# Design review: a minibinder against a cytoplasmic protein

The target is a cytoplasmic protein, or possibly one domain of it: MSDLPELTDDATIIVAREGGMAFIPGLRAERRFMLGELPAPEKERVCHALEQAMPLGEPEEKAAQVGSGDQRYFRIQIQYATRREVGTIVLLIPEQVAPPELQALWRDGK

The starting design is a 79-residue minibinder: QARRSRFVKSYNDPEALIELLEQMIEMTEEMLRERIEAAADGGGRFFASPEDAARFRRRLRALRRRLRNLRDFLREARQ

Backbone model:
Amino acid sequence: MSDLPELTDDATIIVAREGGMAFIPGLRAERRFMLGELPAPEKERVCHALEQAMPLGEPEEKAAQVGSGDQRYFRIQIQYATRREVGTIVLLIPEQVAPPELQALWRDGK
Amino acid sequence: QARRSRFVKSYNDPEALIELLEQMIEMTEEMLRERIEAAADGGGRFFASPEDAARFRRRLRALRRRLRNLRDFLREARQ
Repeated sequence: MSDLPELTDDATIIVAREGGMAFIPGLRAERRFMLGELPAPEKERVCHALEQAMPLGEPEEKAAQVGSGDQRYFRIQIQYATRREVGTIVLLIPEQVAPPELQALWRDGK
Repeated sequence: QARRSRFVKSYNDPEALIELLEQMIEMTEEMLRERIEAAADGGGRFFASPEDAARFRRRLRALRRRLRNLRDFLREARQ
């Protein structure tokens, strides 16, 4: 069972790894794509990874807690516009509990 | 059930919604620019379909239309 609204091909996914004390200029900070850009098997893997991530995540308001002690976390943002609403979903997932599929999403992009 | 709504942010305030739409448009424009630059520079990655550029442009038109309608609504409501 998923807490996600139904996502269409227009949905924009932004995945970043944040946190930690050291800032490294020039390192890729985030990956951004629309679901419709992905071939169907890859889209299915992304949607499954997002569904798995929802119960593991913290809301954006808890960023200071999730990133405390120089801990790194993934920030996932989903921007969507349906006929009924325009909205965003923000999820913070500590790096140490992130499923492999989520880590691959940030690393490989697709 | 309450946990589900904690992650979803939907806006009923028209001014906050305008701000969100402006952010979404800017993001979509940046992404389109990136895709065009990667294609022009021979970024080494294969595909994308010609449909990708059309998808971004279609989304921009839709978002800009919604933003325009919302701004017009606010302007009329203030009269």

The site centres on the target's strands. The binder's short N-terminal strands and their connecting loop lie against target T88, I89, L91 and nearby P59. Helix 1 crosses target V86, Q79, I14 and R32, while helix 2 meets target M34 and the acidic D10 and E37. Below, residues belong to the binder unless marked as the target's.

All structures and outcomes here come from computed models of the complex, not from measurements.

## Trial 1: R4H, R6I, D52Y, F56M

With R4H, R6I, D52Y and F56M, the variant ranks worse than the starting design, which remains the current lead. Y52 removes a like-charge pairing with target E37, and I6 settles against target P59. However, H4 only grazes target D3, M56 lacks the phenylalanine's contact with target E37, and F7 loses target M54. These losses may outweigh the gains.

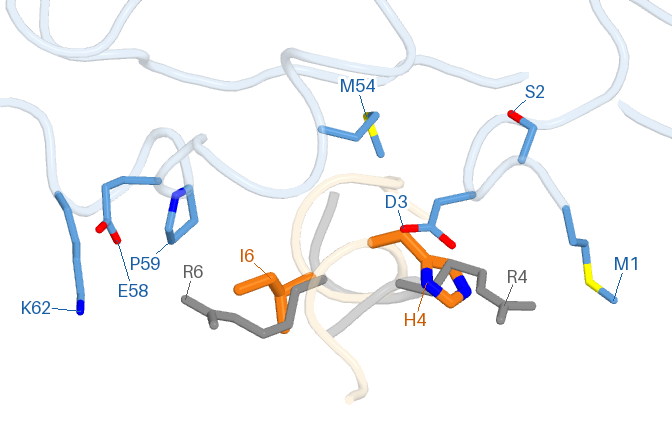
R6I and R4H near target D3, M54, E58 and P59, with old side chains gray, new ones orange and target residues blue. Dashes in these pictures mark polar contacts in a single prediction; only those that persist from model to model count as bonds in the text.

## Trial 2: L21Y, M24G, R66I

The modelled interface deteriorates sharply with L21Y, M24G and R66I, and no reliable pose emerges. In the current lead, L21 and M24 cover target V86, M24 also meets target Q79, and R66 hydrogen-bonds to the backbone of target T82. Glycine removes packing and can destabilize a helix, while isoleucine cannot make that side-chain bond; either could contribute.

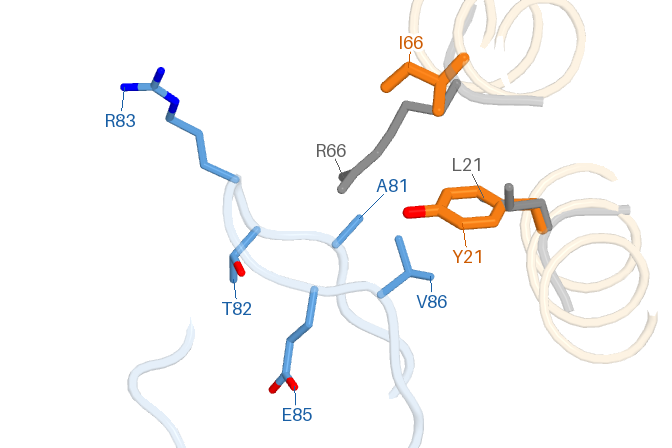
R66I and L21Y, overlaid on the earlier pose, near target T82 and V86.

## Trial 3: R4W, M27V, L63E

Together, R4W, M27V and L63E are expected to hurt. W4 trades target D3 for a hydrophobic patch of target L4, L50, M54 and I89. The shorter V27 keeps target I14 but loses target R32, and E63, though it touches target M34, puts a negative charge beside target D10. Repulsion and lost reach plausibly cancel whatever the tryptophan offers.

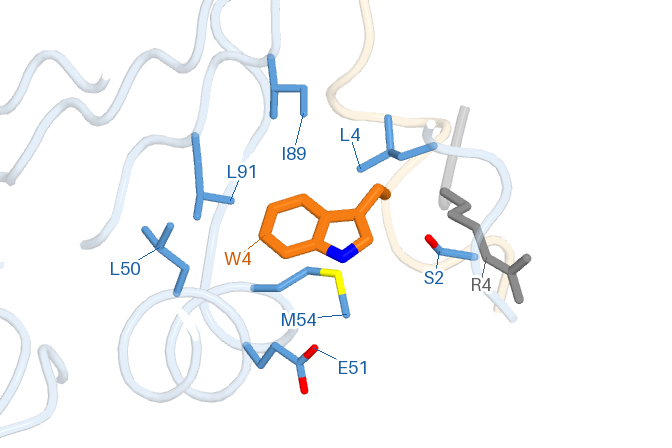
R4W among target L4, L50, M54 and I89.

## Trial 4: K9R, L21G, E34L, R55H

Predicted affinity decreases steeply with K9R, L21G, E34L and R55H. The binder's placement is uncertain, so only the old contacts offer clues. L34 cannot keep the salt bridge to target R32, G21 has no side chain for target V86, and H55 may be too short to reach the backbone of target G36.

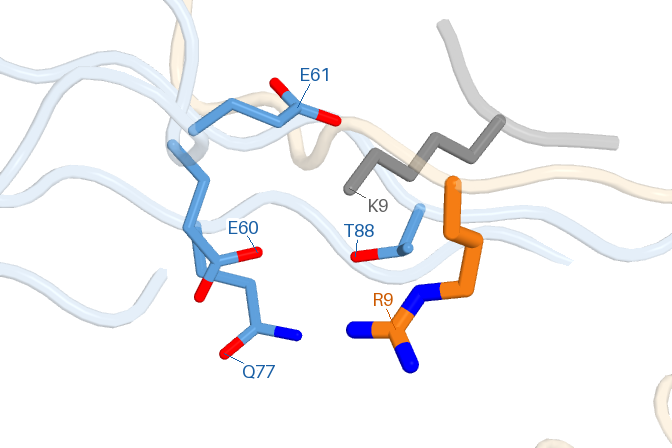
K9R, overlaid on the earlier pose, near target E60, E61 and T88.

## Trial 5: F7L, M27H, R35T, F47D

The combination of F7L, M27H, R35T and F47D ranks far worse. F7 fills a pocket lined by target M54, G57, E58, P59 and L91, of which the smaller leucine reaches only the last two. H27 loses target I14, and T35 gives up both a hydrogen bond to the target R32 backbone and a salt bridge to target E37. Position 47 has no stable contact either way, so the other three offer the likelier explanation.

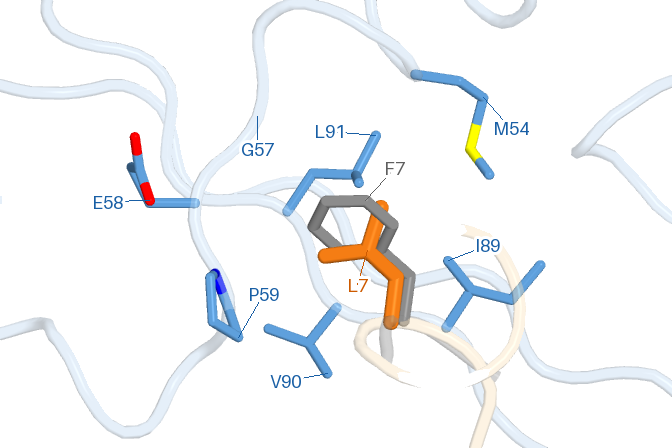
F7L beside target M54, P59 and L91.

## Trial 6: V8L, K9V, R35E

V8L, K9V and R35E are expected to hurt badly, and the complex cannot be modelled with confidence. In the current lead, V8 rests on target I89, while K9 pairs its backbone with target T88 and its charge with target E60. V9 removes that charge, and E35 would turn attraction to target E37 into repulsion.

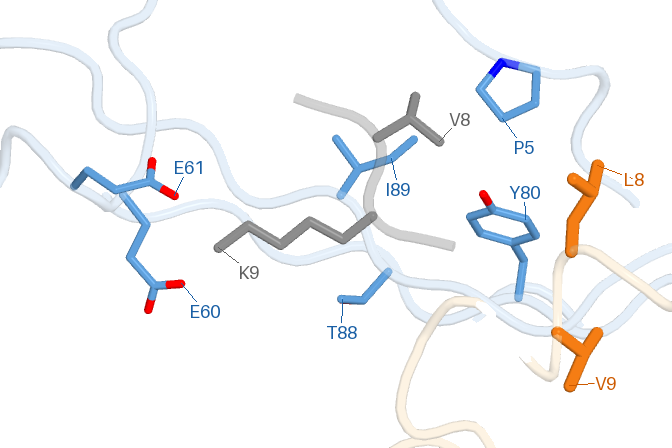
V8L and K9V, overlaid on the earlier pose, near target E60, T88 and I89.

## Trial 7: L20R, M24S, M27K

A large drop in predicted affinity follows L20R, M24S and M27K, with no dependable pose. The original residues form a hydrophobic stripe along helix 1, covering target V86, G87, Q79, I14 and R32. Making the whole stripe polar probably spoils this packing, and K27 could also repel target R32.

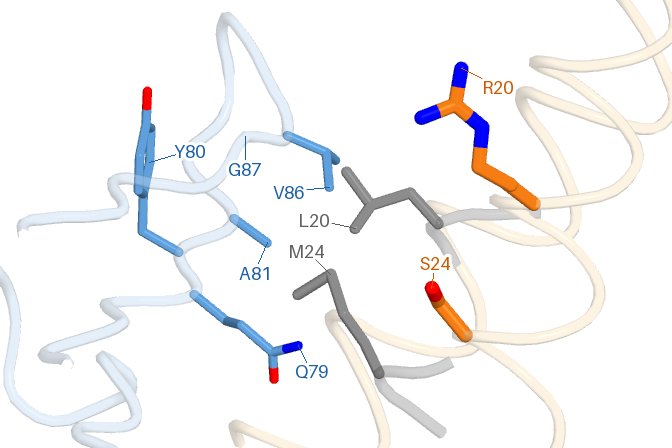
M24S and L20R, overlaid on the earlier pose, near target Q79, V86 and G87.

## Trial 8: F7Y, E30M, R35F

The modelled interface deteriorates with F7Y, E30M and R35F. Y7 keeps the pocket contacts, hydrogen-bonds to the backbones of target M54 and G57, and pairs its own backbone with target V90. The cost more likely lies in helix 1, where F35 has no lasting contact and M30 touches target R32 without a salt bridge.

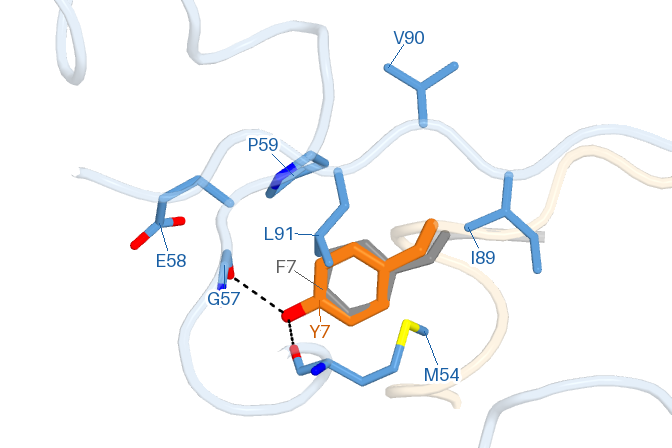
F7Y beside target M54, G57 and V90.

## Trial 9: L20Y, M31F, F47W

With L20Y, M31F and F47W, the design ranks far worse and finds no convincing pose. L20 normally lies against target V86 and G87, and M31 against target T12, R32 and F33, while F47 has no stable partner. Rigid rings may not fit where the two aliphatic side chains sit.

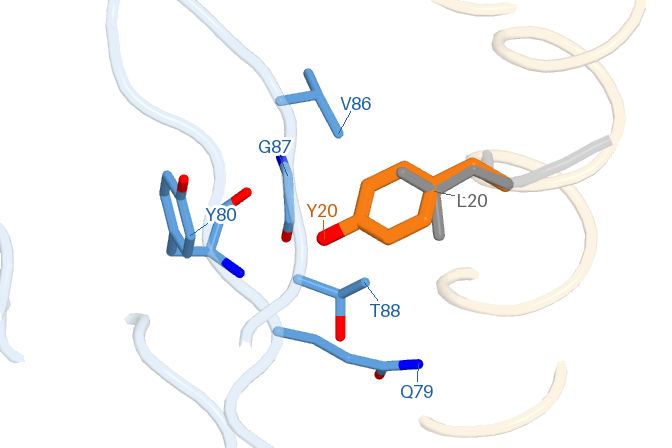
L20Y, overlaid on the earlier pose, near target V86, G87 and T88.

## Trial 10: R6I, L20M, E34R, R59N

Predicted affinity decreases with R6I, L20M, E34R and R59N, and the binder shifts. I6 meets target P59 and M20 keeps the leucine's partners, but R34 loses the salt bridge to target R32, and N59 leaves target D10 and M34 for target E37. M31 and R35 also lose their contacts with target R32. New helix 2 contacts with target M34, A81 and T82 apparently fail to compensate.

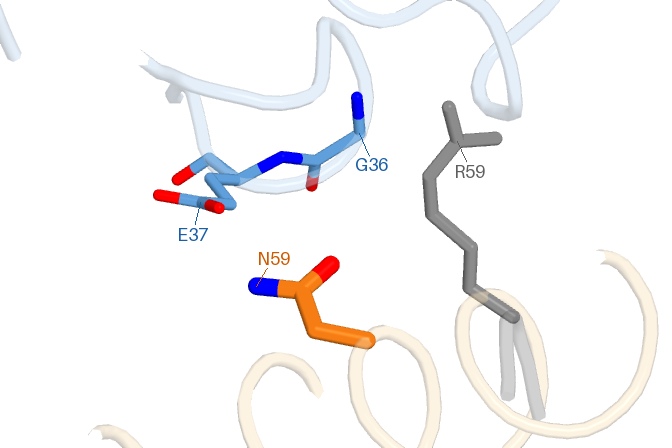
R59N near target G36 and E37, with the old binder overlaid on the new pose.

## Trial 11: K9F, E30L, F47A

K9F, E30L and F47A leave the ranking essentially unchanged and are not carried forward. F9 loses the salt bridge to target E60, and its backbone pairs with target V86 instead of T88. L30 replaces its salt bridge to target R32 with packing. Elsewhere, R45 gains a salt bridge to target E42 and F46 meets target F33, which may balance the losses.

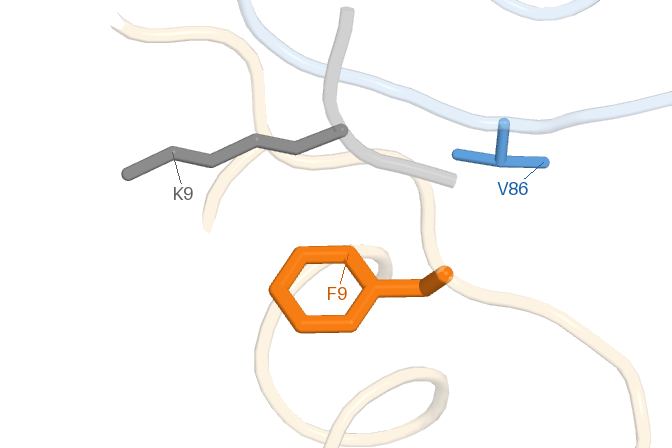
K9F near target V86, with the old binder overlaid on the new pose.

## Trial 12: F7Y, E34Y, R35P

The modelled interface deteriorates severely with F7Y, E34Y and R35P, leaving the pose unresolved. Y7 fits its pocket in trial 8, so suspicion falls on helix 1. The substitutions there remove the charges that pair with target R32 and E37, and proline may also distort the helix.

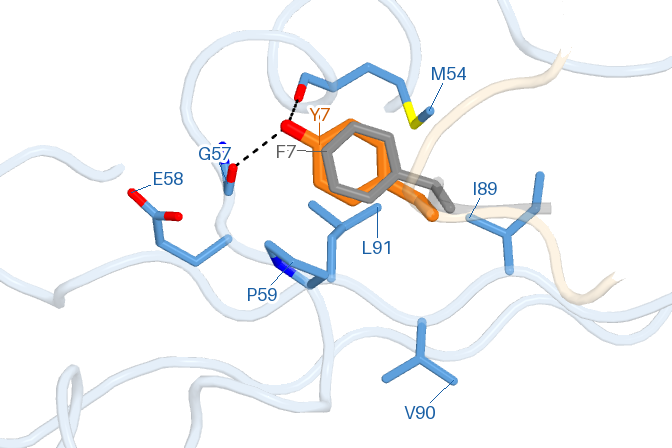
F7Y with target M54, P59 and L91.

## Trial 13: R6F, L21N, R35W, R59E

R6F, L21N, R35W and R59E together rank far worse, with no trustworthy placement. R6 has little contact to lose, but N21 puts a polar group where leucine meets target V86. W35 cannot form the salt bridge to target E37, and E59 would bring an acid up to target D10, a probable mismatch.

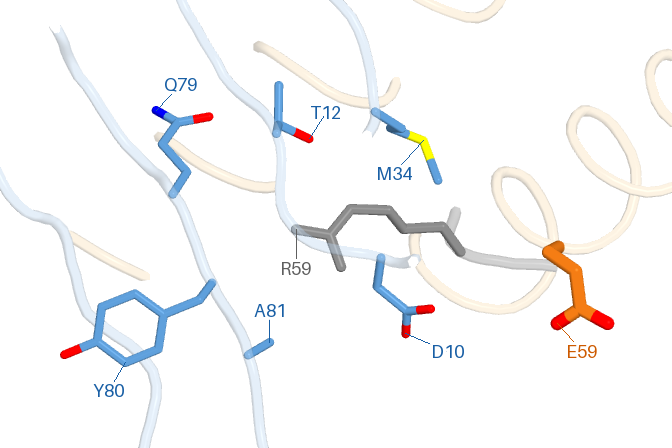
R59E, overlaid on the earlier pose, near target D10 and M34.

## Trial 14: V8N, K9R, S10V, F73Y

Predicted affinity increases with V8N, K9R, S10V and F73Y, and this variant becomes the current lead. N8 keeps target I89 and adds packing and a hydrogen bond to target Y80. R9 retains the backbone pairing with target T88, though not the salt bridge to target E60. V10 gains target E85, while Y73 makes no stable contact.

Nearby, Y11 pairs its backbone with target V86, and R3 and R4 form salt bridges to target E61 and E85, respectively, although M24 loses target V86. Better seating of the strands seems the likely benefit, but no single substitution can take the credit.

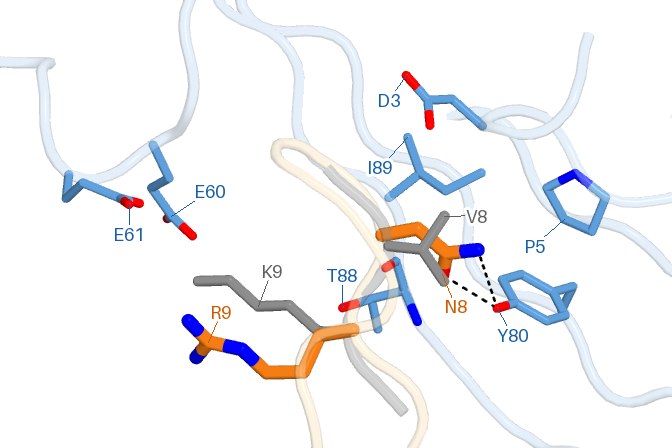
K9R and V8N near target E60, Y80, T88 and I89.

## Trial 15: V10M, L17Q, L21Y, E34Y

Against the new lead, V10M, L17Q, L21Y and E34Y are expected to hurt. M10 still meets target E85, and both Q17 and Y21 lie against target V86. Y34 exchanges the salt bridge to target R32 for packing and a hydrogen bond with target R28, and R3 loses its bridge to target E61. The missing charge pairs may explain the decline.

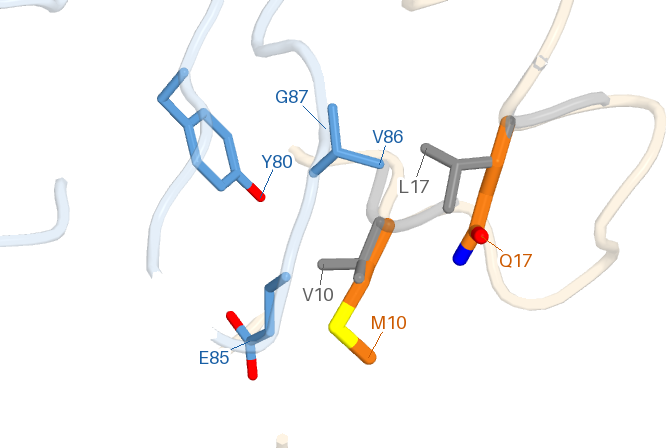
V10M and L17Q near target E85 and V86.

## Trial 16: S5N, M27L, R59Q

The modelled interface improves with S5N, M27L and R59Q, and all three join the current lead. N5 adds a hydrogen bond to the backbone of target D3, a residue serine merely rests against. L27 preserves packing with target I14 and R32. Q59 keeps target M34 and the hydrogen bond to the target D10 backbone, so that bond needs no positive charge. The N5 bond is the visible gain, though its effect is not isolated.

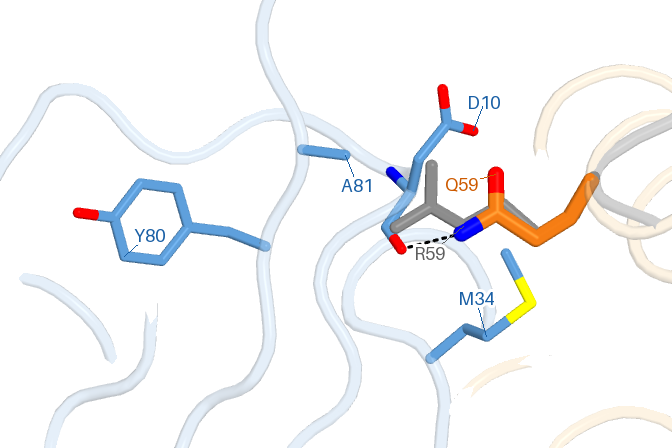
R59Q beside target D10 and M34.

## Trial 17: F7M, L27W, E30M, R35K

Predicted affinity falls sharply with F7M, L27W, E30M and R35K, and the model settles on no clear pose. M7 takes the ring out of the pocket around target P59, and W27 may crowd target I14 and R32. M30 cannot form a salt bridge, while K35 keeps its charge but may not reproduce arginine's bond to the target R32 backbone.

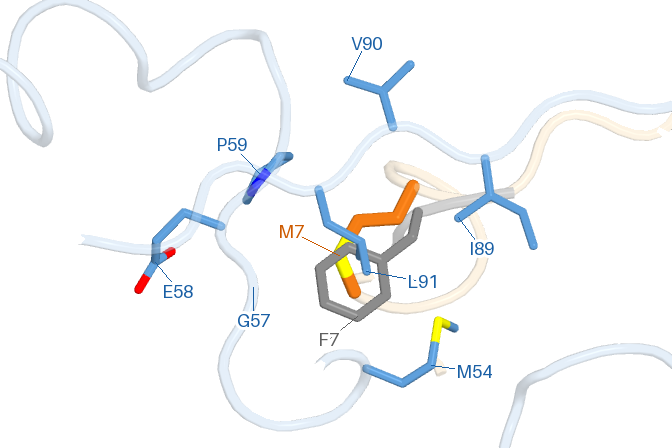
F7M with target M54, P59, V90 and L91.

## Trial 18: N5R, N8L, L20S, R45I

The variant carrying N5R, N8L, L20S and R45I ranks worse. R5 loses target D3, and L8 still touches target Y80 and I89 but cannot make asparagine's hydrogen bond. S20 loses target T88 and scarcely reaches target V86, while I45 loses target D108. With all four positions giving something up, extra Y11 packing against target V86 and G87 seems insufficient.

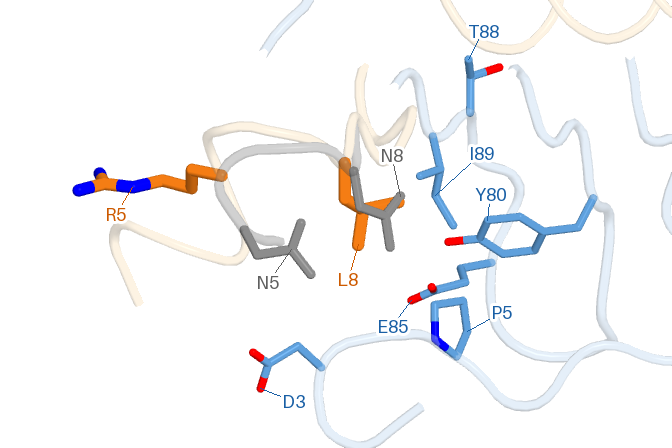
N8L and N5R near target D3, Y80 and I89.

## Trial 19: N8D, M24F, E30N, E34K

N8D, M24F, E30N and E34K are expected to hurt greatly, and no credible pose results. Both acidic partners of target R32 disappear, one replaced by a like charge. F24 may also be too bulky beside target Q79, and D8 introduces a charge next to target Y80 and I89.

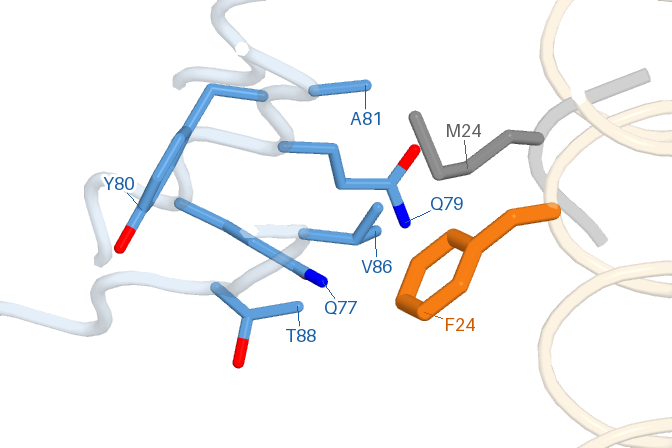
M24F, overlaid on the earlier pose, near target Q79 and V86.

## The resulting design

The best design overall comes from trial 16 and carries S5N, V8N, K9R, S10V, M27L, R59Q and F73Y. It ranks far better than the start, and its interface is predicted with confidence.

Its sequence is: QARRNRFNRVYNDPEALIELLEQMIELTEEMLRERIEAAADGGGRFFASPEDAARFRRQLRALRRRLRNLRDYLREARQ

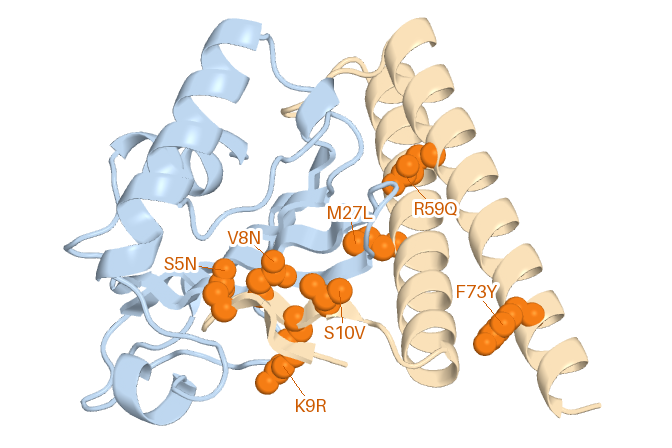
The whole final complex, with the target pale blue, the binder pale orange and side chains that differ from the start as orange spheres.

## What this target wants from a binder

Every trial combines substitutions, so preferences at single positions are inferences. The predictions favor a strand segment whose backbone at positions 7, 9 and 11 pairs with target V90, T88 and V86. An aromatic ring at 7 fills the pocket around target P59, with phenylalanine best supported. Asparagines at 5 and 8 supply hydrogen bonds to target D3 and Y80, and the surrounding arginines complement target E58, E61 and E85.

On helix 1, the models favor medium-sized hydrophobic side chains at L20, M24, L27 and M31, followed by E34 for target R32 and R35 for target E37 and the target R32 backbone. Every variant that replaces L20, M24, E34 or R35 ranks lower, whereas the E30 salt bridge appears more negotiable. On helix 2, R55 and F56 cover target M34, and position 59 suits a long hydrogen-bond donor such as glutamine or arginine.

The predictions argue against glycine or proline in helix 1, polar residues or bulky rings in its hydrophobic stripe, positive charge facing target R32, and added acids near target D10 or E37.